Shaping a minibinder against a Lewinellaceae protein

The target is a polymerase nucleotidyl transferase domain-containing protein from Lewinellaceae, and the sequence used here may be a single domain of it.

Target sequence: MNFDQRGLLIPPEKISFEQSQFAQIFVRDFPESSTRGSLFQAYQDYSGWFTQKITGSFVQWIGGSFTTAKRSPQDIDLVTLCAQEDLIKHDEILASETEKGNWKSRGVDAYVVGVRAYDAPDYPLYRSDFVYWIHQFSTTRRDRRGRKHARGFVEITFNGYSYE

The site is a loop and the helix that follows it. Facing it is an 83-residue minibinder.

Starting binder sequence: QNTIDAREFFPRFKELILDDDDDDEEEEEFEELDFTFDDSIAEEFLKRLKRHKEVLSKRQLKEFFKEFIEHMKRFYEKKKKQQ

In silico complex, binder last:
């Protein structure tokens, strides 16, 4: 059983998945979904694009309603973590509003986090981003009663990348 | 290029992030810092703290700031010794 009574992923923590497990649990196990198939394709296209244009070595965190039991989520929310130098090297592509708009129009709500070495002067920027996104993905939005709930979210590793 | 004096960063954090006039005994400990660092890192850090304001208490924001300053202090003290 992957979901609690609220449809939230369990255990309520970051969970490492292989690509095949991710596809099985969140796409193929929802045959009645009107959105999950196309969202997953857009996600795969985004990941291929990131590999081609930025780096093949990264980790993704995937949260939001796509990683819940919701039948037909409207988007897929993800953060890609990779070496800061790769983000700097490809800043023009990453800053492109046209490119971001194209992905968003397909339901891909993507953000990036630059991993810095512990002894770099800008390491605290990475730790701040890390803490922020862990928090954003490990709790729900407030419900009608103003409550937030703990939830799990998905981690996918590409090419063995480790952010530690 | 553009640098900031570490002694001036706590008042900037207080004004922009905490948005209050509370005097803190901690303010005095930051006046003894003797290094400068890249203003762009300071700007990026404050941007991130603004994002945290809706989730973290003022005490937690101050702890985040202290951890940042401790890291910068260690980095720039090493750099001074290498000269």
């Amino acid at each position: 059983m992957n979901f609690d009574q609220r449809g939230l992923l369990i255990p309520p923590e970051k969970i490492s998945f292989e690509q095949s497990q991710f596809a099985q649990i969140f796409v193929r196990d929802f045959p009645e979904s009107s959105t999950r198939g196309s969202l997953f394709q857009a996600y795969q296209d985004y990941s291929g694009w990131f590999t081609q244009k930025i780096t093949g070595s990264f980790v993704q965190w995937i949260g939001g309603s796509f990683t819940t039991a919701k039948r037909s989520p409207q988007d897929i929310d993800l953060v890609t973590l990779c070496a800061q130098e790769d983000l700097i090297k490809h800043d023009e592509i990453l800053a492109s509003e046209t490119e971001k708009g194209n992905w968003k129009s397909r339901g891909v709500d993507a953000y990036v986090v630059g991993v810095r070495a512990y002894d770099a002067p800008d390491y605290p920027l990475y730790r701040s981003d890390f803490v922020y996104w862990i928090h954003q993905f490990s709790t729900t939005r407030r419900d009608r009663r103003g409550r937030k709930h703990a939830r799990g979210f998905v981690e996918i590793t590409f090419n063995g990348y480790s952010y530690e | 290029q553009n640098t900031i004096d570490a002694r001036e960063f706590f008042p900037r954090f207080k004004e922009l992030i905490l948005d209050d006039d509370d005097d803190d005994e901690e303010e005095e400990e930051f006046e003894e810092l003797d290094f400068t660092f890249d203003d762009s890192i300071a700007e990026e850090f404050l941007k991130r703290l603004k994002r945290h304001k809706e989730v973290l208490s003022k005490r937690q924001l101050k702890e985040f700031f202290k951890e940042f300053i401790e890291h910068m202090k260690r980095f720039y003290e090493k750099k001074k010794k290498q000269q």

On the target, the loop includes Arg116, Tyr118 and Pro121. The helix runs through Pro124 and Leu125, then the polar Ser128 and Asp129, and on to Val131, Tyr132 and His135. The binder meets this surface with its third and fourth helices. Every residue numbered above 100 belongs to the target, and the others named here belong to the binder.

All the structures and binding effects described here are computed, and none is measured. Each candidate carries one or more swaps and is compared with the reference, the best design so far.

Problem: What does leucine in place of Phe64, in the binder's fourth helix, do?

Solution: Predicted affinity is higher, and this candidate becomes the reference. Leucine rests against the target's Ser128 and Val131, just as phenylalanine did. Nearby, binder His52 settles against Ser128, while Arg48 gives up some packing and its hydrogen bond to the Leu125 backbone. The smaller hydrophobic side chain may simply fit better between the helices.

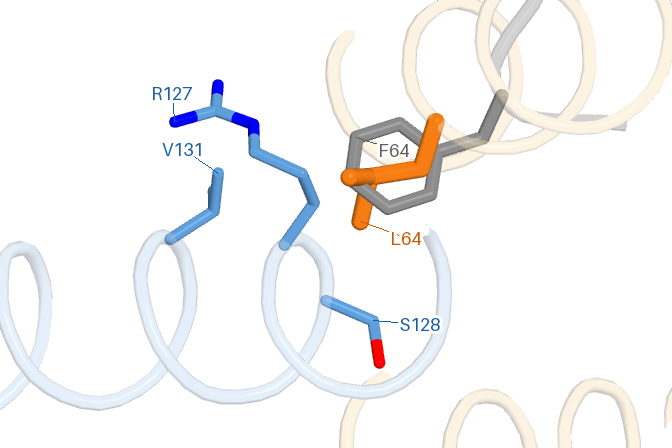
Leucine (orange) in place of Phe64 (gray), with target residues Arg127, Ser128 and Val131 in blue. Here and below, any dashes link polar atoms that lie close in one sampled model; the text goes by what most predictions agree on, which may be fewer bonds.

Problem: How does the binder fare with glutamine in place of Glu44 and valine in place of Phe75?

Solution: It is a better predicted binder, so both swaps join Leu64 in the reference. In the third helix, glutamine keeps glutamate's contact with target Leu125 while shedding a negative charge. In the fourth, valine only grazes Pro121, where phenylalanine had packed. Elsewhere, binder Met72 gains contact with Pro124, Arg48 lies against Asp129, and His52 hydrogen-bonds to the Ser128 backbone. The helices may be seating more snugly, though neither swap can be credited alone.

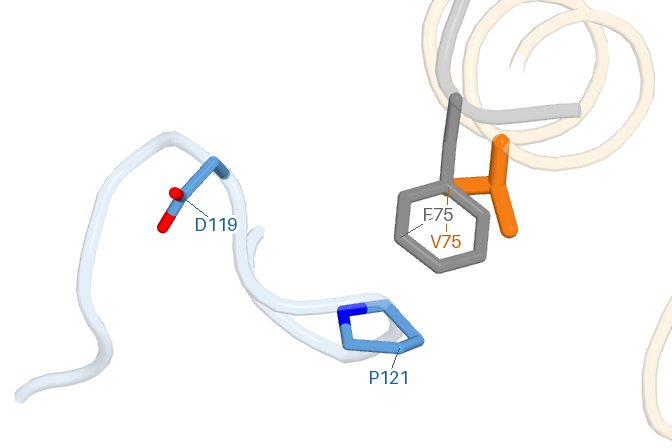
Valine in place of Phe75, beside target Asp119 and Pro121.

Problem: What follows from tryptophan in place of Arg48 and tyrosine in place of Lys78?

Solution: The candidate ranks far lower, and the reference stands. Arg48 had lain against target Leu125 and formed a salt bridge with Asp129, whereas Lys78 had no lasting contact. No reliable bound arrangement emerges, so the new contacts are unknown. A bulky ring may be hard to accommodate at position 48, but the swaps are not tested separately.

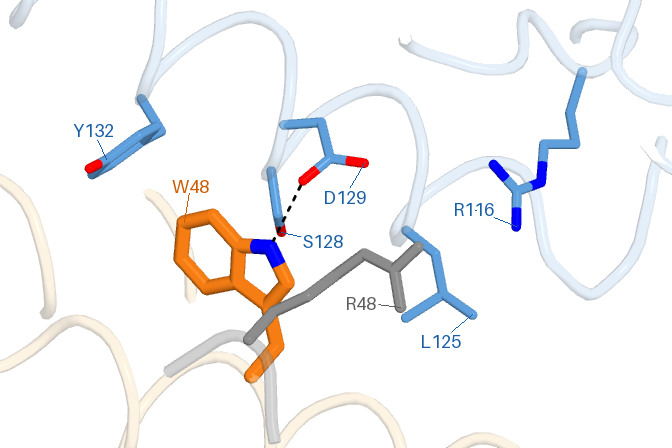
Tryptophan in place of Arg48, with target Arg116, Leu125, Ser128, Asp129 and Tyr132.

Problem: What about proline in place of Glu54, in the third helix?

Solution: Predicted affinity is about the same, and the swap is not kept. Neither residue makes steady contact with the target. Proline often disrupts helices, but no clear cost shows here, perhaps because this one is near its end.

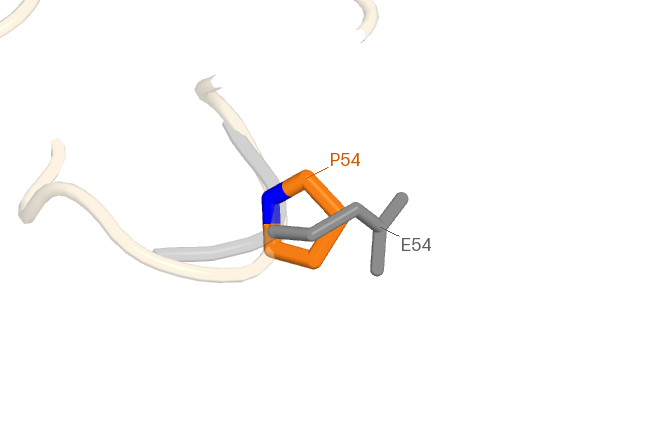
Proline in place of Glu54, with no target residue near enough to draw.

Problem: How does tryptophan in place of Arg74, in the fourth helix, compare?

Solution: It ranks about level with the reference, which stays. Arginine's hydrogen bond to target Tyr118 gives way to packing between the tryptophan and Asp119. One contact may offset the other, or neither may matter much.

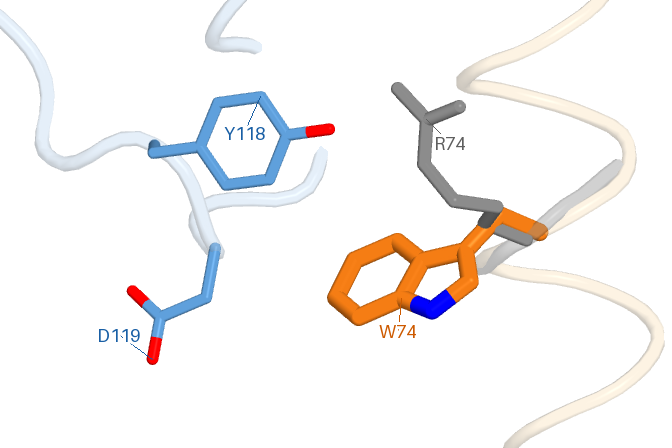
Tryptophan in place of Arg74, near target Tyr118 and Asp119.

Problem: What happens with methionine in place of Arg51 and aspartate in place of Phe68?

Solution: The predicted effect is strongly negative, and both swaps are dropped. In the reference, Arg51 pairs with target Asp129 and Phe68 covers Pro124. The candidate cannot be placed on the target with confidence. Losing the salt bridge could be costly, as could putting a charge against proline's nonpolar ring, and their shares cannot be separated.

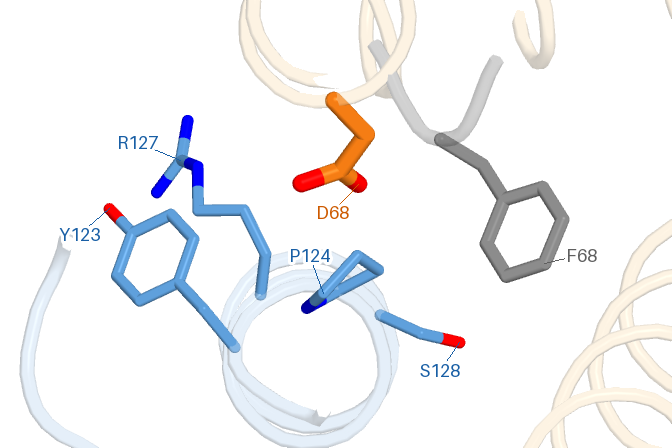
Aspartate in place of Phe68, with target Tyr123, Pro124, Arg127 and Ser128.

Problem: What is the effect of lysine in place of Glu29, in the second helix?

Solution: The predicted effect is roughly neutral, so Glu29 stays. Neither side chain engages the target, which probably explains why even a reversal of charge makes so little difference.

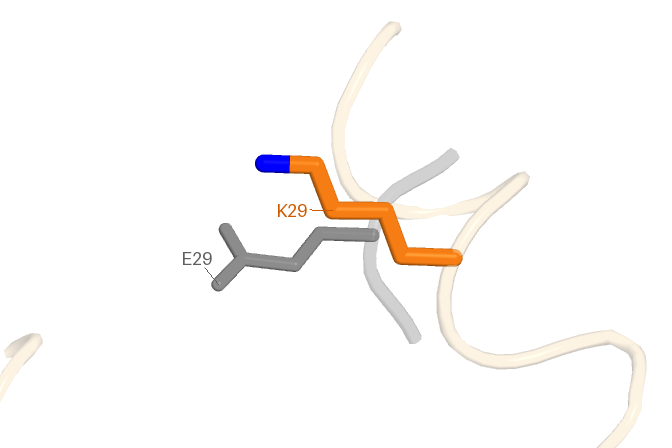
Lysine in place of Glu29, with no target residue within drawing distance.

Problem: Where does alanine in place of Glu67, in the fourth helix, leave the design?

Solution: It is an equally good predicted binder, more or less, and the reference is unchanged. The salt bridge to target Arg127 disappears, along with the hydrogen bond from binder Arg74 to Tyr118. Such polar pairings compete with water, so they may add little overall.

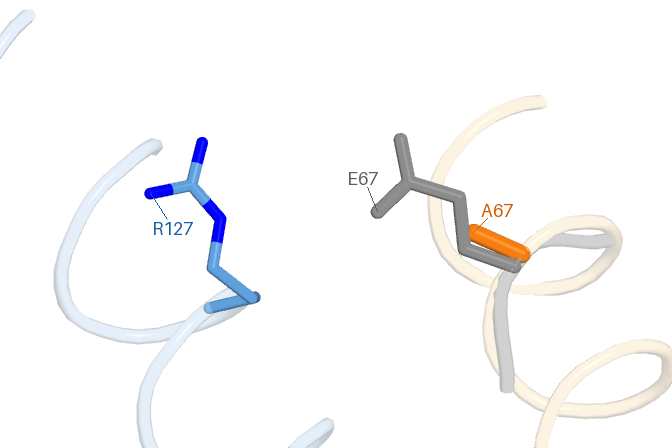
Alanine in place of Glu67, beside target Arg127.

Problem: What comes of glutamate in place of Leu64 and leucine in place of Arg74?

Solution: The pair is predicted to diminish binding sharply and is not carried forward. Leu64 had nestled against target Ser128 and Val131, and Arg74 had bonded to Tyr118. The new complex is too uncertain to read contacts from. Since position 74 has already tolerated tryptophan, the likelier culprit is a charge beside the hydrophobic Val131, although that remains an inference.

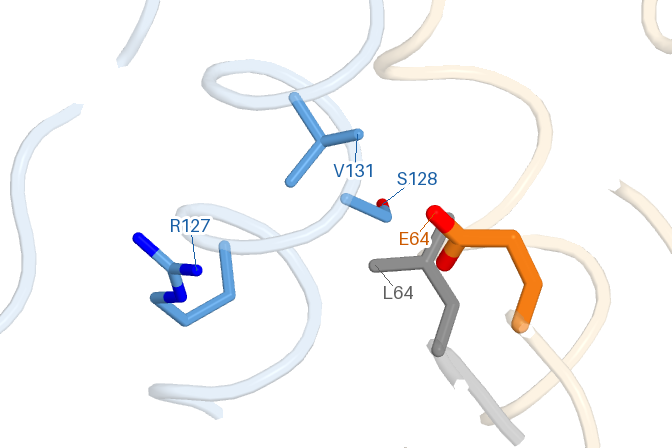
Glutamate in place of Leu64, overlaid on the reference's pose with target Arg127, Ser128 and Val131.

Problem: How do serine in place of Arg48 and arginine in place of His52 play out?

Solution: Predicted affinity is much lower, and the reference holds. Serine hydrogen-bonds to target Ser128 but lacks Arg48's contacts with Leu125 and Asp129. Arg52 forms its own salt bridge with Asp129 and still touches Tyr132, yet loses histidine's packing and backbone hydrogen bond at Ser128. Binder Leu56 also comes away from Tyr132. Relocating a salt bridge apparently cannot make up for the close fit of the original pair.

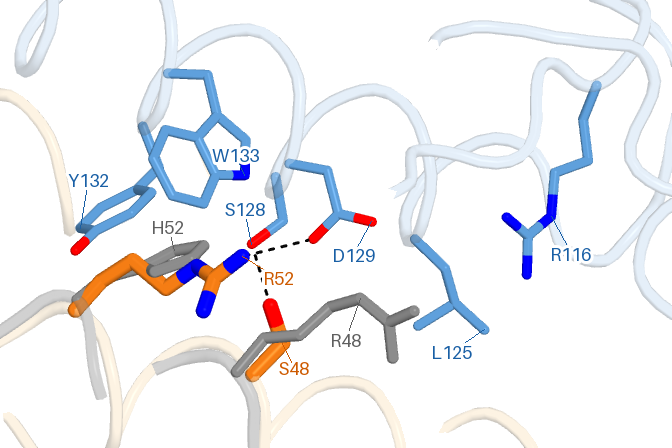
Serine in place of Arg48 and arginine in place of His52, with target residues including Leu125, Ser128, Asp129 and Tyr132.

Problem: What about lysine in place of Leu56, in the loop after the third helix, with aspartate in place of Glu67?

Solution: This is a poorer predicted binder, and it is set aside. Leucine had packed against target Tyr132 and His135, while lysine merely brushes Val131 and His135. The shorter aspartate loses the bridge to Arg127. Binder His52 and Leu64 also lose their packing on Ser128, though Ile41 and Arg48 gain some contact. Because alanine at 67 was tolerated, suspicion falls on the lysine, without proof.

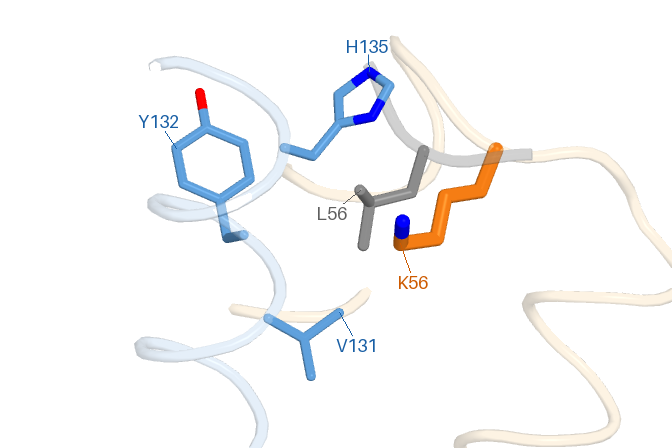
Lysine in place of Leu56, near target Val131, Tyr132 and His135.

Problem: What does isoleucine in place of Arg74 do?

Solution: Predicted affinity hardly moves, and arginine is retained. The hydrogen bond to target Tyr118 goes, and isoleucine finds no stable contact to replace it. Together with the tryptophan result, this suggests the bond is dispensable.

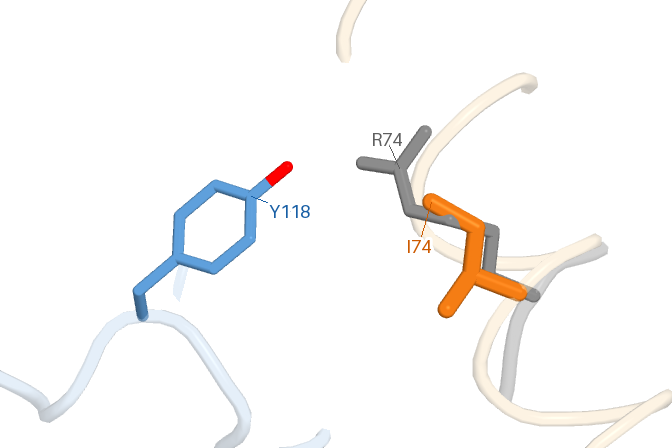
Isoleucine in place of Arg74, beside target Tyr118.

Problem: How does glutamine in place of Arg48 fare?

Solution: The candidate ranks about the same, leaving the reference as it is. Glutamine gives up the salt bridge but still lies against target Leu125, and it hydrogen-bonds to that residue's backbone, to Ser128 and to Asp129. Binder His52 gains a hydrogen bond to Asp129 too. These bonds, and the removal of a positive charge near target Arg116, plausibly balance the loss.

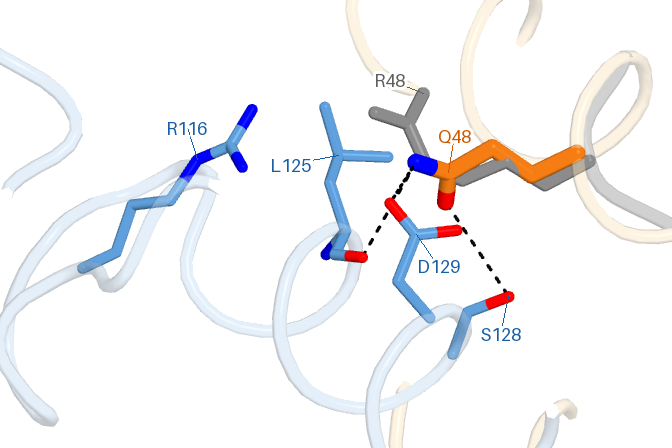
Glutamine in place of Arg48, with target Arg116, Leu125, Ser128 and Asp129.

Problem: What happens with tryptophan in place of both Arg51 and Leu64?

Solution: The predicted effect is large and negative, so neither swap is kept. Trp51 trades the salt bridge with target Asp129 for packing on Tyr132 and Trp133 and a hydrogen bond to Tyr132. Trp64 keeps Ser128 but loses Val131. Binder Phe45 parts from Leu125, Leu56 parts from Tyr132, and His52 loses its bond to the Ser128 backbone. One or both large rings may be wedging the surfaces apart.

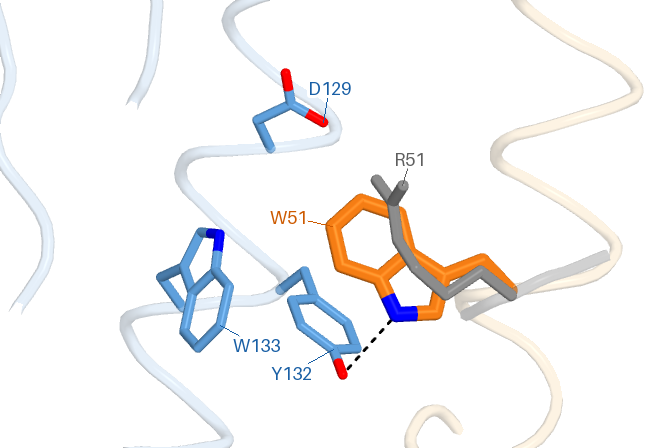
Tryptophan in place of Arg51, with target Asp129, Tyr132 and Trp133.

Problem: What is the result of valine in place of Leu56?

Solution: Binding is predicted to be essentially unchanged, and leucine stays. Valine holds on to target His135 but not Tyr132, while binder Gln60 picks up contact with Val131. A smaller hydrophobic residue seems adequate here.

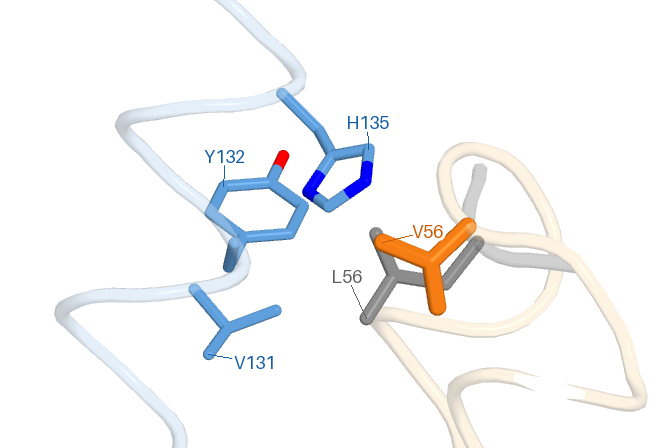
Valine in place of Leu56, near target Val131, Tyr132 and His135.

The best design overall has glutamine in place of Glu44, leucine in place of Phe64 and valine in place of Phe75. It ranks far higher than the start, and its interface is predicted with confidence.

Final binder sequence: QNTIDAREFFPRFKELILDDDDDDEEEEEFEELDFTFDDSIAEQFLKRLKRHKEVLSKRQLKELFKEFIEHMKRVYEKKKKQQ

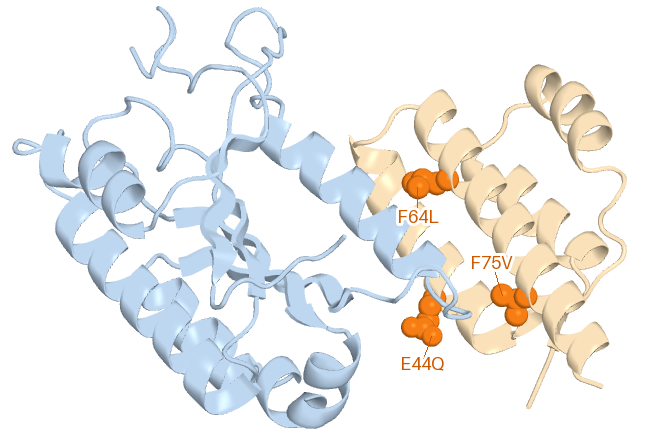
The whole final complex, with the target in pale blue, the binder in pale orange and the changed side chains Gln44, Leu64 and Val75 as orange spheres.

The predictions favor a binder that meets the target helix with a polar center and nonpolar flanks. In the center, binder Arg48 and Arg51 pair with target Asp129, and His52 fits against Ser128 and Tyr132. Position 48 appears to want a long polar side chain, with glutamine serving about as well as arginine. On the flanks, Ile41, Phe45, Phe68 and Met72 cover target Pro121, Pro124 and Leu125, helped by Gln44 and His71, while Val55, Leu56 and Leu64 meet the stretch around Val131, Tyr132 and His135. Leucine is preferred to phenylalanine at 64, leucine or valine suits 56, and Gln44 and Val75 are favored as a pair.

Binder positions 29, 54, 67 and 74 tolerate the single swaps tried. The warnings all come from paired swaps and are therefore less certain, but the predictions favor keeping charge away from 56, 64 and 68, keeping tryptophan out of 48, 51 and 64, and not combining a short side chain at 48 with arginine at 52.